# Substitutions in a minibinder against a YbaB/EbfC protein

The binder covers a surface made of a β-strand edge and the neighbouring helices, where hydrophobic side chains lie among several acidic ones. The target is a YbaB/EbfC family nucleoid-associated protein from Mycobacteroides abscessus, and the binder is a 69-residue design with a short strand and two helices. All structures and binding changes here are computed, and none is measured in the lab.

Target sequence: MEIKRHPILSAEQARGAAFEDAVHKVRRHIADTQVEVISPDGAFTIVLDGDGSVAEATLDENVTDEEFFGQYRGENTLGDMITEMLADGYKKVDQSIDTRIEAEFGSIRQGH

Starting binder: RKIKFKPNGDFSGAKKAFLAALRQVASAYRSLLEASADDDDDDIEEELERLKESAATMLTEALKAVLAA

Each mutant is built on and compared with the baseline, the best design so far. Substituted residues always belong to the binder, and the residues they contact belong to the target.

## 1. R23L and L67T

Arg23, in the first helix, packs against target Val54 and hydrogen-bonds to its backbone. Leu67, in the second, rests on target Leu59. With R23L and L67T, predicted affinity falls sharply. The mutant has no reliable pose. Leucine cannot make arginine's side-chain hydrogen bond and threonine offers less hydrophobic surface, so either could be responsible.

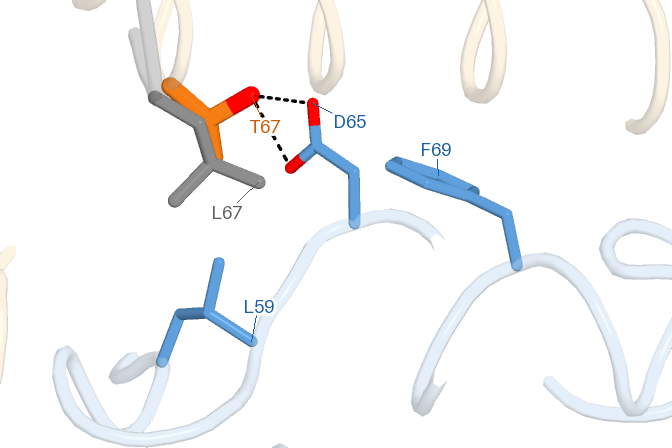
L67T near target Leu59, Asp65 and Phe69, with the old side chain gray, the new one orange and target residues blue. In every panel, a dashed line is a polar contact in that particular model; the text counts only contacts that most of the models share.

## 2. T60K

Thr60, in the second helix, lies against target Phe69. The model suggests that T60K leaves affinity lower than before. Lysine still reaches Phe69, so the contacts do not explain the drop, though a long, charged side chain may suit this aromatic neighbour less well.

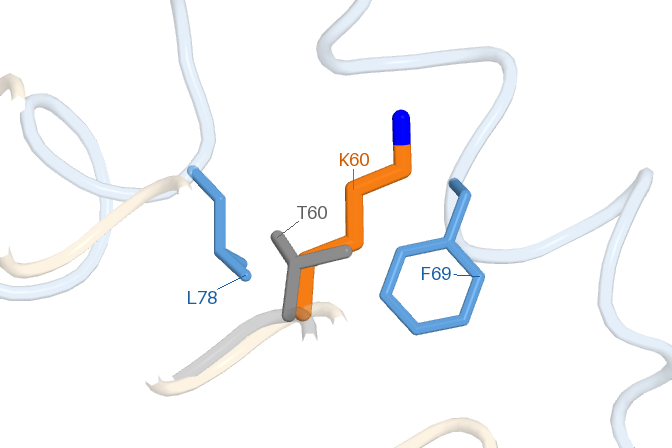
T60K with target Phe69 and Leu78.

## 3. I3V and Y29I

Ile3, in the strand, pairs its backbone with target Leu59 and touches Glu61. Tyr29, in the first helix, spans target Thr83, Leu86, Ala87 and Tyr90. In silico, this mutant's affinity declines steeply relative to the baseline. Val3 keeps its contacts, while Ile29 loses Ala87 and Tyr90. That suggests poorer coverage of the target helix, although neither substitution is tested alone.

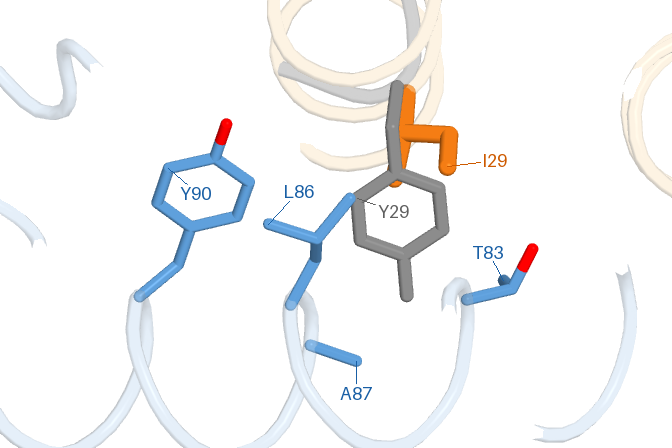
Y29I with target Thr83, Leu86, Ala87 and Tyr90.

## 4. I3Q and V25D

Ile3 sits by target Leu59 and Glu61, and Val25, in the first helix, grazes Ile82 and Leu86. The predicted call on I3Q with V25D: much worse. No dependable pose emerges. Both substitutions make a hydrophobic position polar, and burying aspartate's charge could be especially costly.

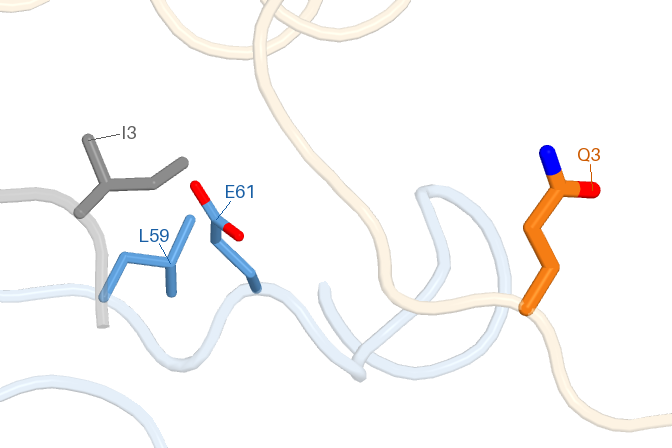
I3Q with target Leu59 and Glu61, the mutant laid onto the baseline's pose.

## 5. K2T

Lys2, in the strand, packs against target Thr58 and Leu59. The binder with K2T is predicted to match the baseline. Threonine only brushes Leu59, Asp60 and Glu61, suggesting that lysine's packing contributes little.

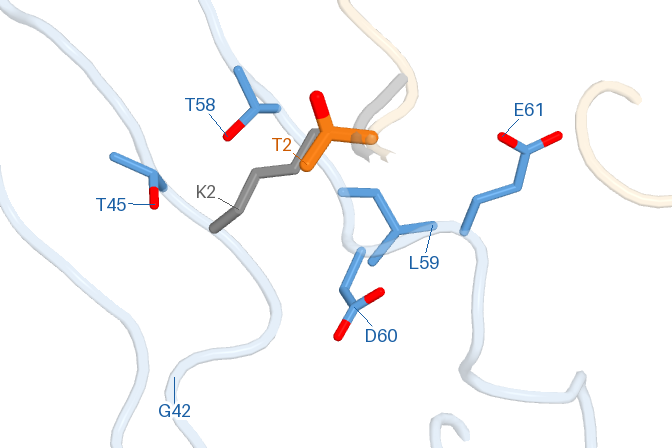
K2T with target Thr58, Leu59, Asp60 and Glu61.

## 6. K2E

K2E reverses the charge of the same lysine beside target Thr58 and Leu59. Predicted affinity holds steady. Glutamate makes only glancing contact with Thr58, Leu59 and Glu61. With positive, neutral and negative residues faring alike, this position appears permissive.

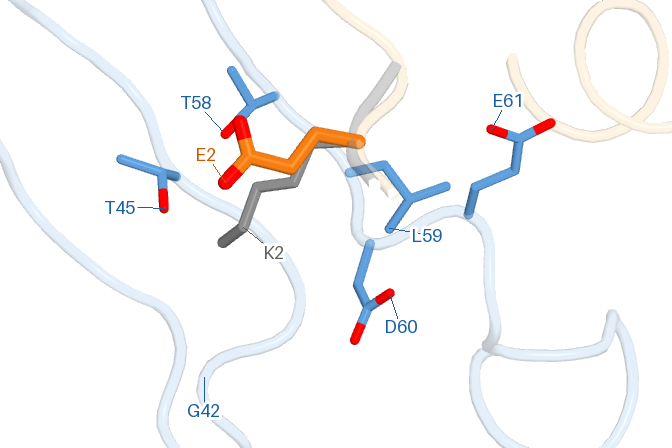
K2E with target Thr58, Leu59, Asp60 and Glu61.

## 7. K6N and R23H

Lys6, in the loop after the strand, forms a salt bridge with target Glu56, while Arg23 hydrogen-bonds to the Val54 backbone. The model puts affinity lower after K6N and R23H. Asn6 has no lasting contact, and His23 touches Val54 without the hydrogen bond. The shorter side chains probably cannot reach their polar partners, but either loss could account for the result.

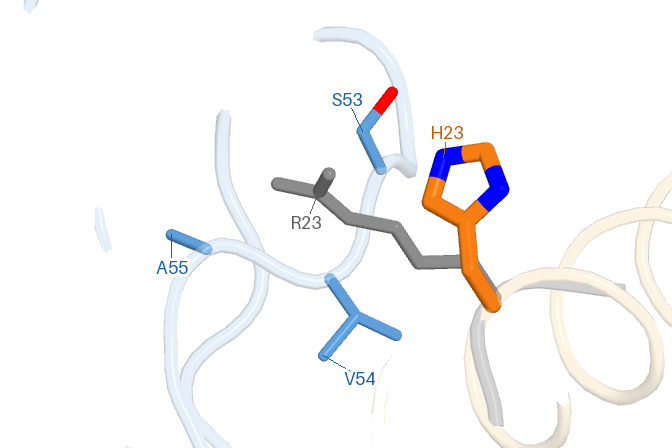
R23H with target Ser53, Val54 and Ala55.

## 8. R1H and I3K

The N-terminal Arg1 and nearby Ile3 make backbone hydrogen bonds to target Glu61 and Leu59, respectively. This mutant's computed affinity drops far below the baseline's. Neither His1 nor Lys3 stays in contact with the target. The strand pairing seems to come apart here, perhaps because lysine is a poor replacement for hydrophobic, strand-favouring isoleucine.

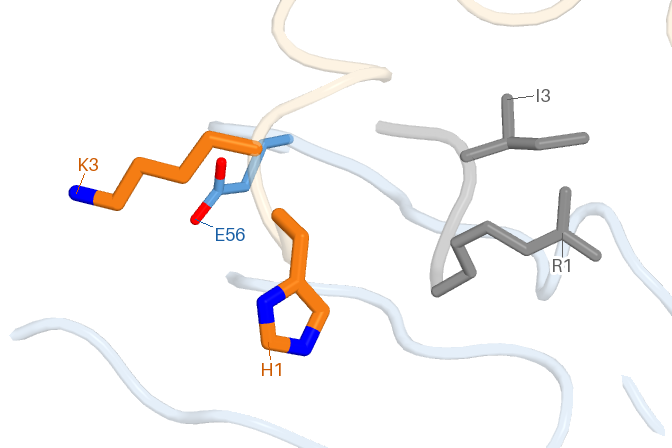
R1H and I3K with target Glu56, the old binder laid onto the new pose.

## 9. L19F and K64R

Leu19, in the first helix, just reaches target Val54, and Lys64, in the second, lies on Phe69. The predicted call on L19F with K64R: no difference. Phe19 packs against Val54 and Glu56. Arg64 keeps Phe69 and adds a salt bridge to Asp65, and binder Lys4 gains one to Glu56. Arg64 also approaches the positively charged target Arg73, which may offset these gains.

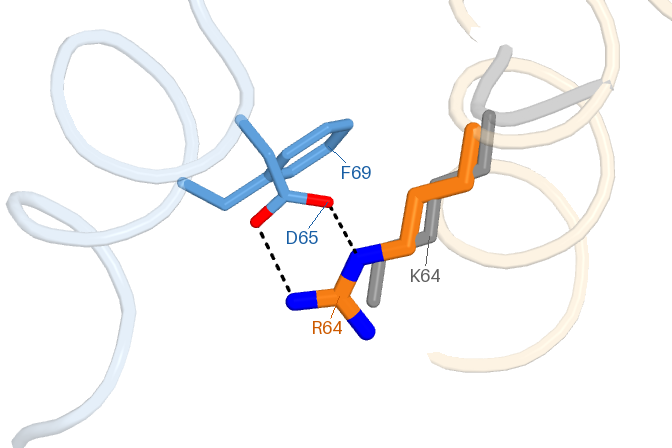
K64R with target Asp65 and Phe69.

## 10. R1S and A56D

Arg1 packs against target Glu61 as well as bonding to its backbone. Ala56, in the second helix, lightly touches Thr77, Leu78 and Gly79. The binder with R1S and A56D is predicted to outbind the baseline, and both substitutions carry forward.

Ser1 keeps the backbone bond. Asp56 packs against Thr77 and hydrogen-bonds to the backbone of Leu78 and Gly79, while binder Lys52 loses its Gly79 contact and its salt bridge to Asp80. Leu78 and Gly79 begin a target helix, where free backbone NH groups suit a carboxylate. This capping plausibly explains the gain, although A56D is not isolated.

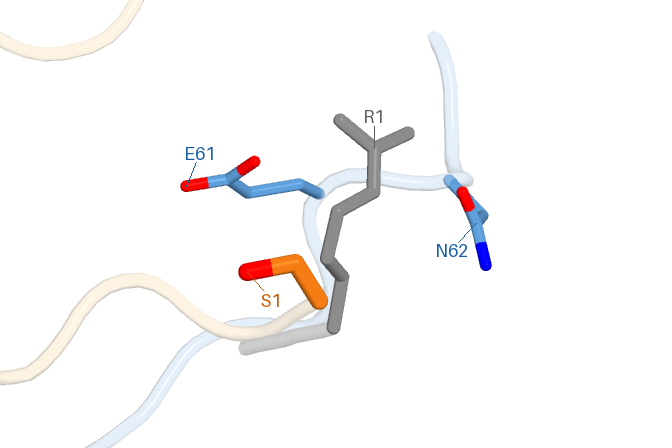
R1S with target Glu61 and Asn62.

## 11. F5M and K64R

Phe5, in the strand, pairs with target Ala57 and packs against it and Thr58. Lys64 touches Phe69. With F5M and K64R, expected affinity is unchanged. Met5 preserves phenylalanine's contacts, so a ring seems unnecessary here. Arg64 again sits between attractive Asp65 and repulsive Arg73.

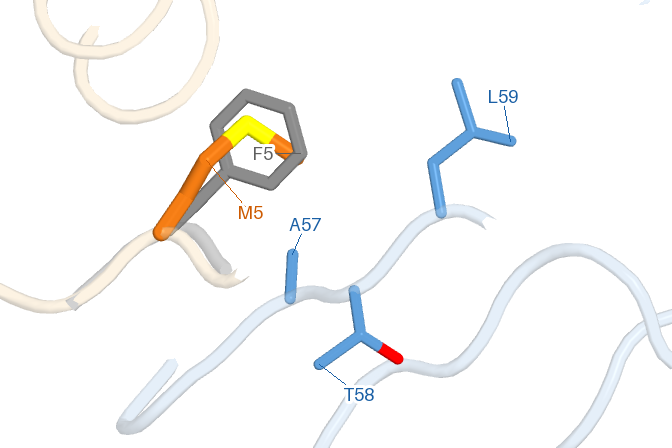
F5M with target Ala57, Thr58 and Leu59.

## 12. K52E and L63M

In the second helix, Lys52 rests on target Thr83, and Leu63 nestles among target Leu59, Phe68 and Phe69. The model suggests that K52E and L63M weaken binding. Met63 keeps leucine's contacts and adds Phe44, while Glu52 brings a negative charge close to Asp80. Repulsion is a likely cause, though methionine's flexibility could also matter.

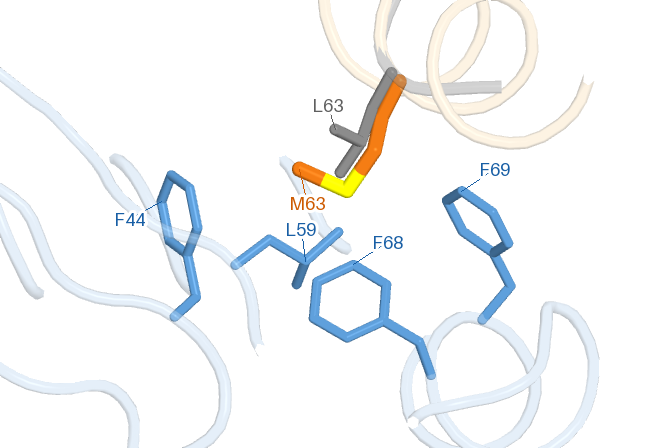
L63M with target Phe44, Leu59, Phe68 and Phe69.

## 13. Y29L

Tyr29 lies along target Thr83, Leu86, Ala87 and Tyr90. In silico, the Y29L mutant's affinity improves, making it the new baseline. Leucine keeps all these partners, including those lost with isoleucine in mutant 3. Binder Lys52 gains a salt bridge to Glu84 and Asp56 now packs against Gly79, while the strand loses some packing. A smaller side chain that still spans the patch may let the helices settle together better.

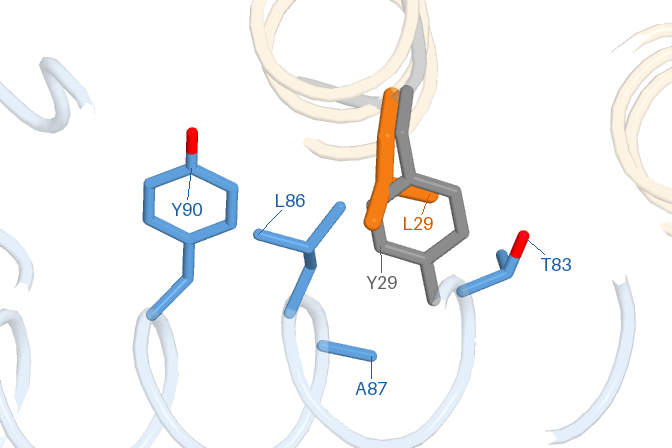
Y29L with target Thr83, Leu86, Ala87 and Tyr90.

## 14. S1N and K52R

Ser1 hydrogen-bonds to target Glu61. Lys52 touches Asp80 and Thr83 and pairs with Glu84. The predicted call on S1N with K52R: about the same. Asn1 retains the backbone bond, while Arg52 keeps only Thr83. The Glu84 salt bridge therefore looks dispensable.

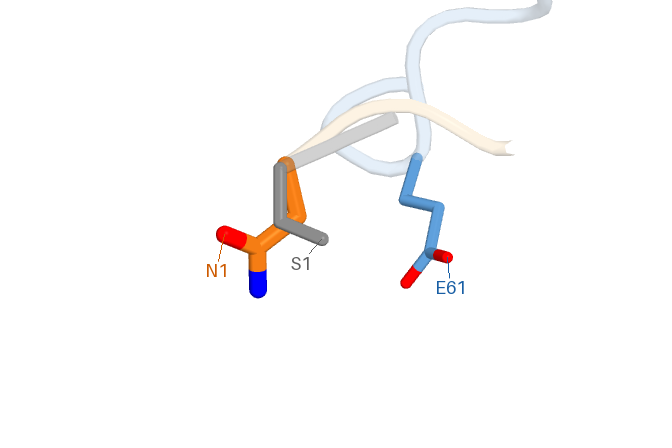
S1N with target Glu61.

## 15. G13P and L33Q

In the first helix, Gly13 has no regular target contact, and Leu33 packs against target Tyr90. The binder with G13P and L33Q is expected to bind more tightly than the baseline, and both are kept. Pro13 remains out of contact, Gln33 only skims Ala87 and Tyr90, and binder Ala26 loses a backbone hydrogen bond to Tyr90. The contacts do not explain the gain. Proline might stiffen the start of the helix, and glutamine might suit a partly exposed position.

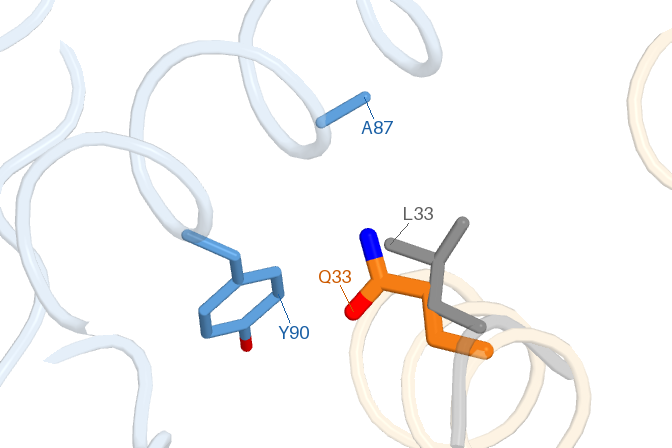
L33Q with target Ala87 and Tyr90.

## 16. P7A and A35R

Pro7, in the loop, grazes target Ala55, while Ala35, in the first helix, makes no persistent contact. Under P7A and A35R, modelled affinity stays level. Ala7 touches Ala55 just as lightly and Arg35 finds no partner, consistent with both being peripheral.

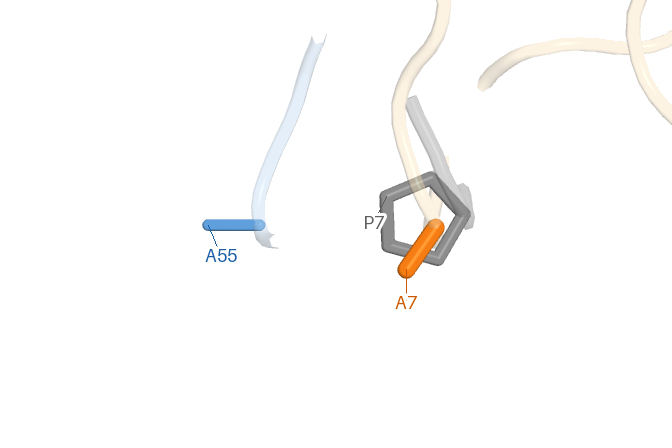
P7A with target Ala55.

## 17. I3Y and A26V

Ile3 packs against target Leu59 and Glu61, and Ala26, in the first helix, against Leu86 and Tyr90. The model suggests that I3Y and A26V leave affinity far lower than before. The binder cannot be placed with confidence. Both side chains grow at packed positions, so crowding at either is plausible.

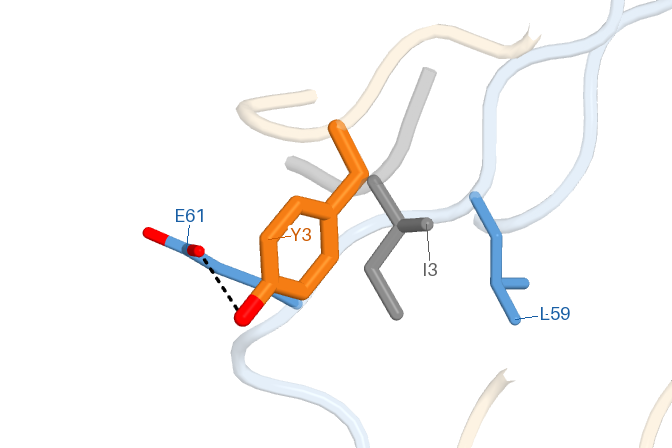
I3Y with target Leu59 and Glu61.

## 18. K64R

Lys64, still against target Phe69, now changes alone. The K64R mutant's computed affinity is on par with the baseline's. Arginine touches Phe69 without a salt bridge to Asp65, and the two basic residues appear interchangeable.

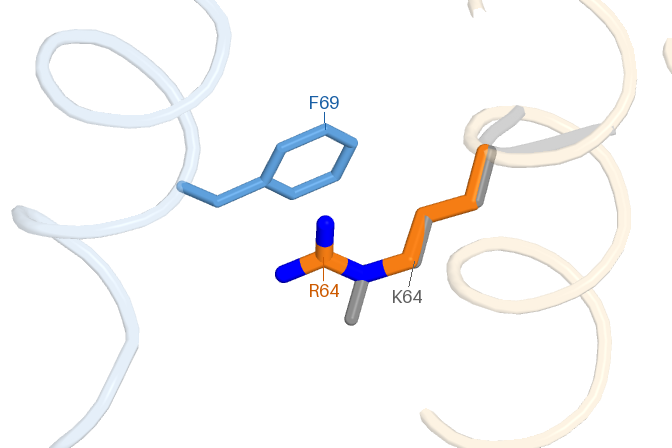
K64R with target Phe69.

## What the target wants from a binder

The best design is mutant 15, carrying R1S, G13P, Y29L, L33Q and A56D. It has a confidently modelled interface and is predicted to bind far better than the starting binder.

Final binder: SKIKFKPNGDFSPAKKAFLAALRQVASALRSLQEASADDDDDDIEEELERLKESADTMLTEALKAVLAA

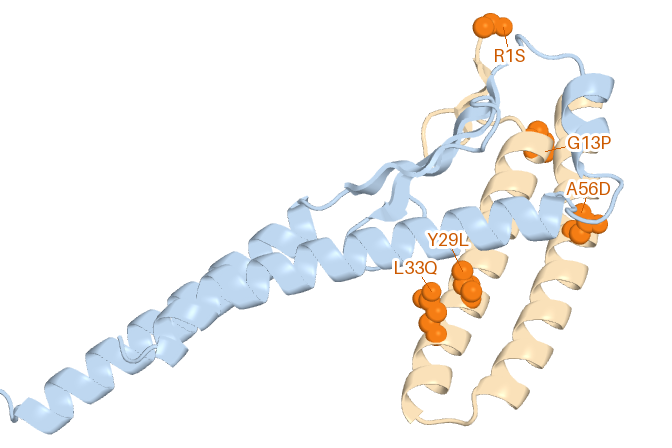
The final complex, with the target pale blue, the binder pale orange and side chains that differ from the start as orange spheres.

The predictions favor a strand whose positions 1, 3 and 5 pair with the backbone of target Glu61, Leu59 and Ala57. Isoleucine is the safest choice at 3: every replacement comes with a large predicted loss, though always alongside another substitution. Positions 1, 2 and 5 allow more variety.

The modelled hydrophobic contact rests on binder Phe18, Leu22, Ala26, Leu29, Leu59, Leu63 and Leu67. Leucine at 29, spanning target Thr83 to Tyr90, is the only predicted gain isolated by a single substitution. Around these residues, the favored design has Asp56 capping the target helix, Arg23 bonding to the Val54 backbone, and Lys6 and Arg30 pairing with target Glu56 and Asp94.

The predictions argue against lysine at binder position 60. More tentatively, since these come from paired substitutions, they disfavor an acid at 25 or 52, extra bulk at 26, a polar residue at 67 and shorter side chains at 6 and 23.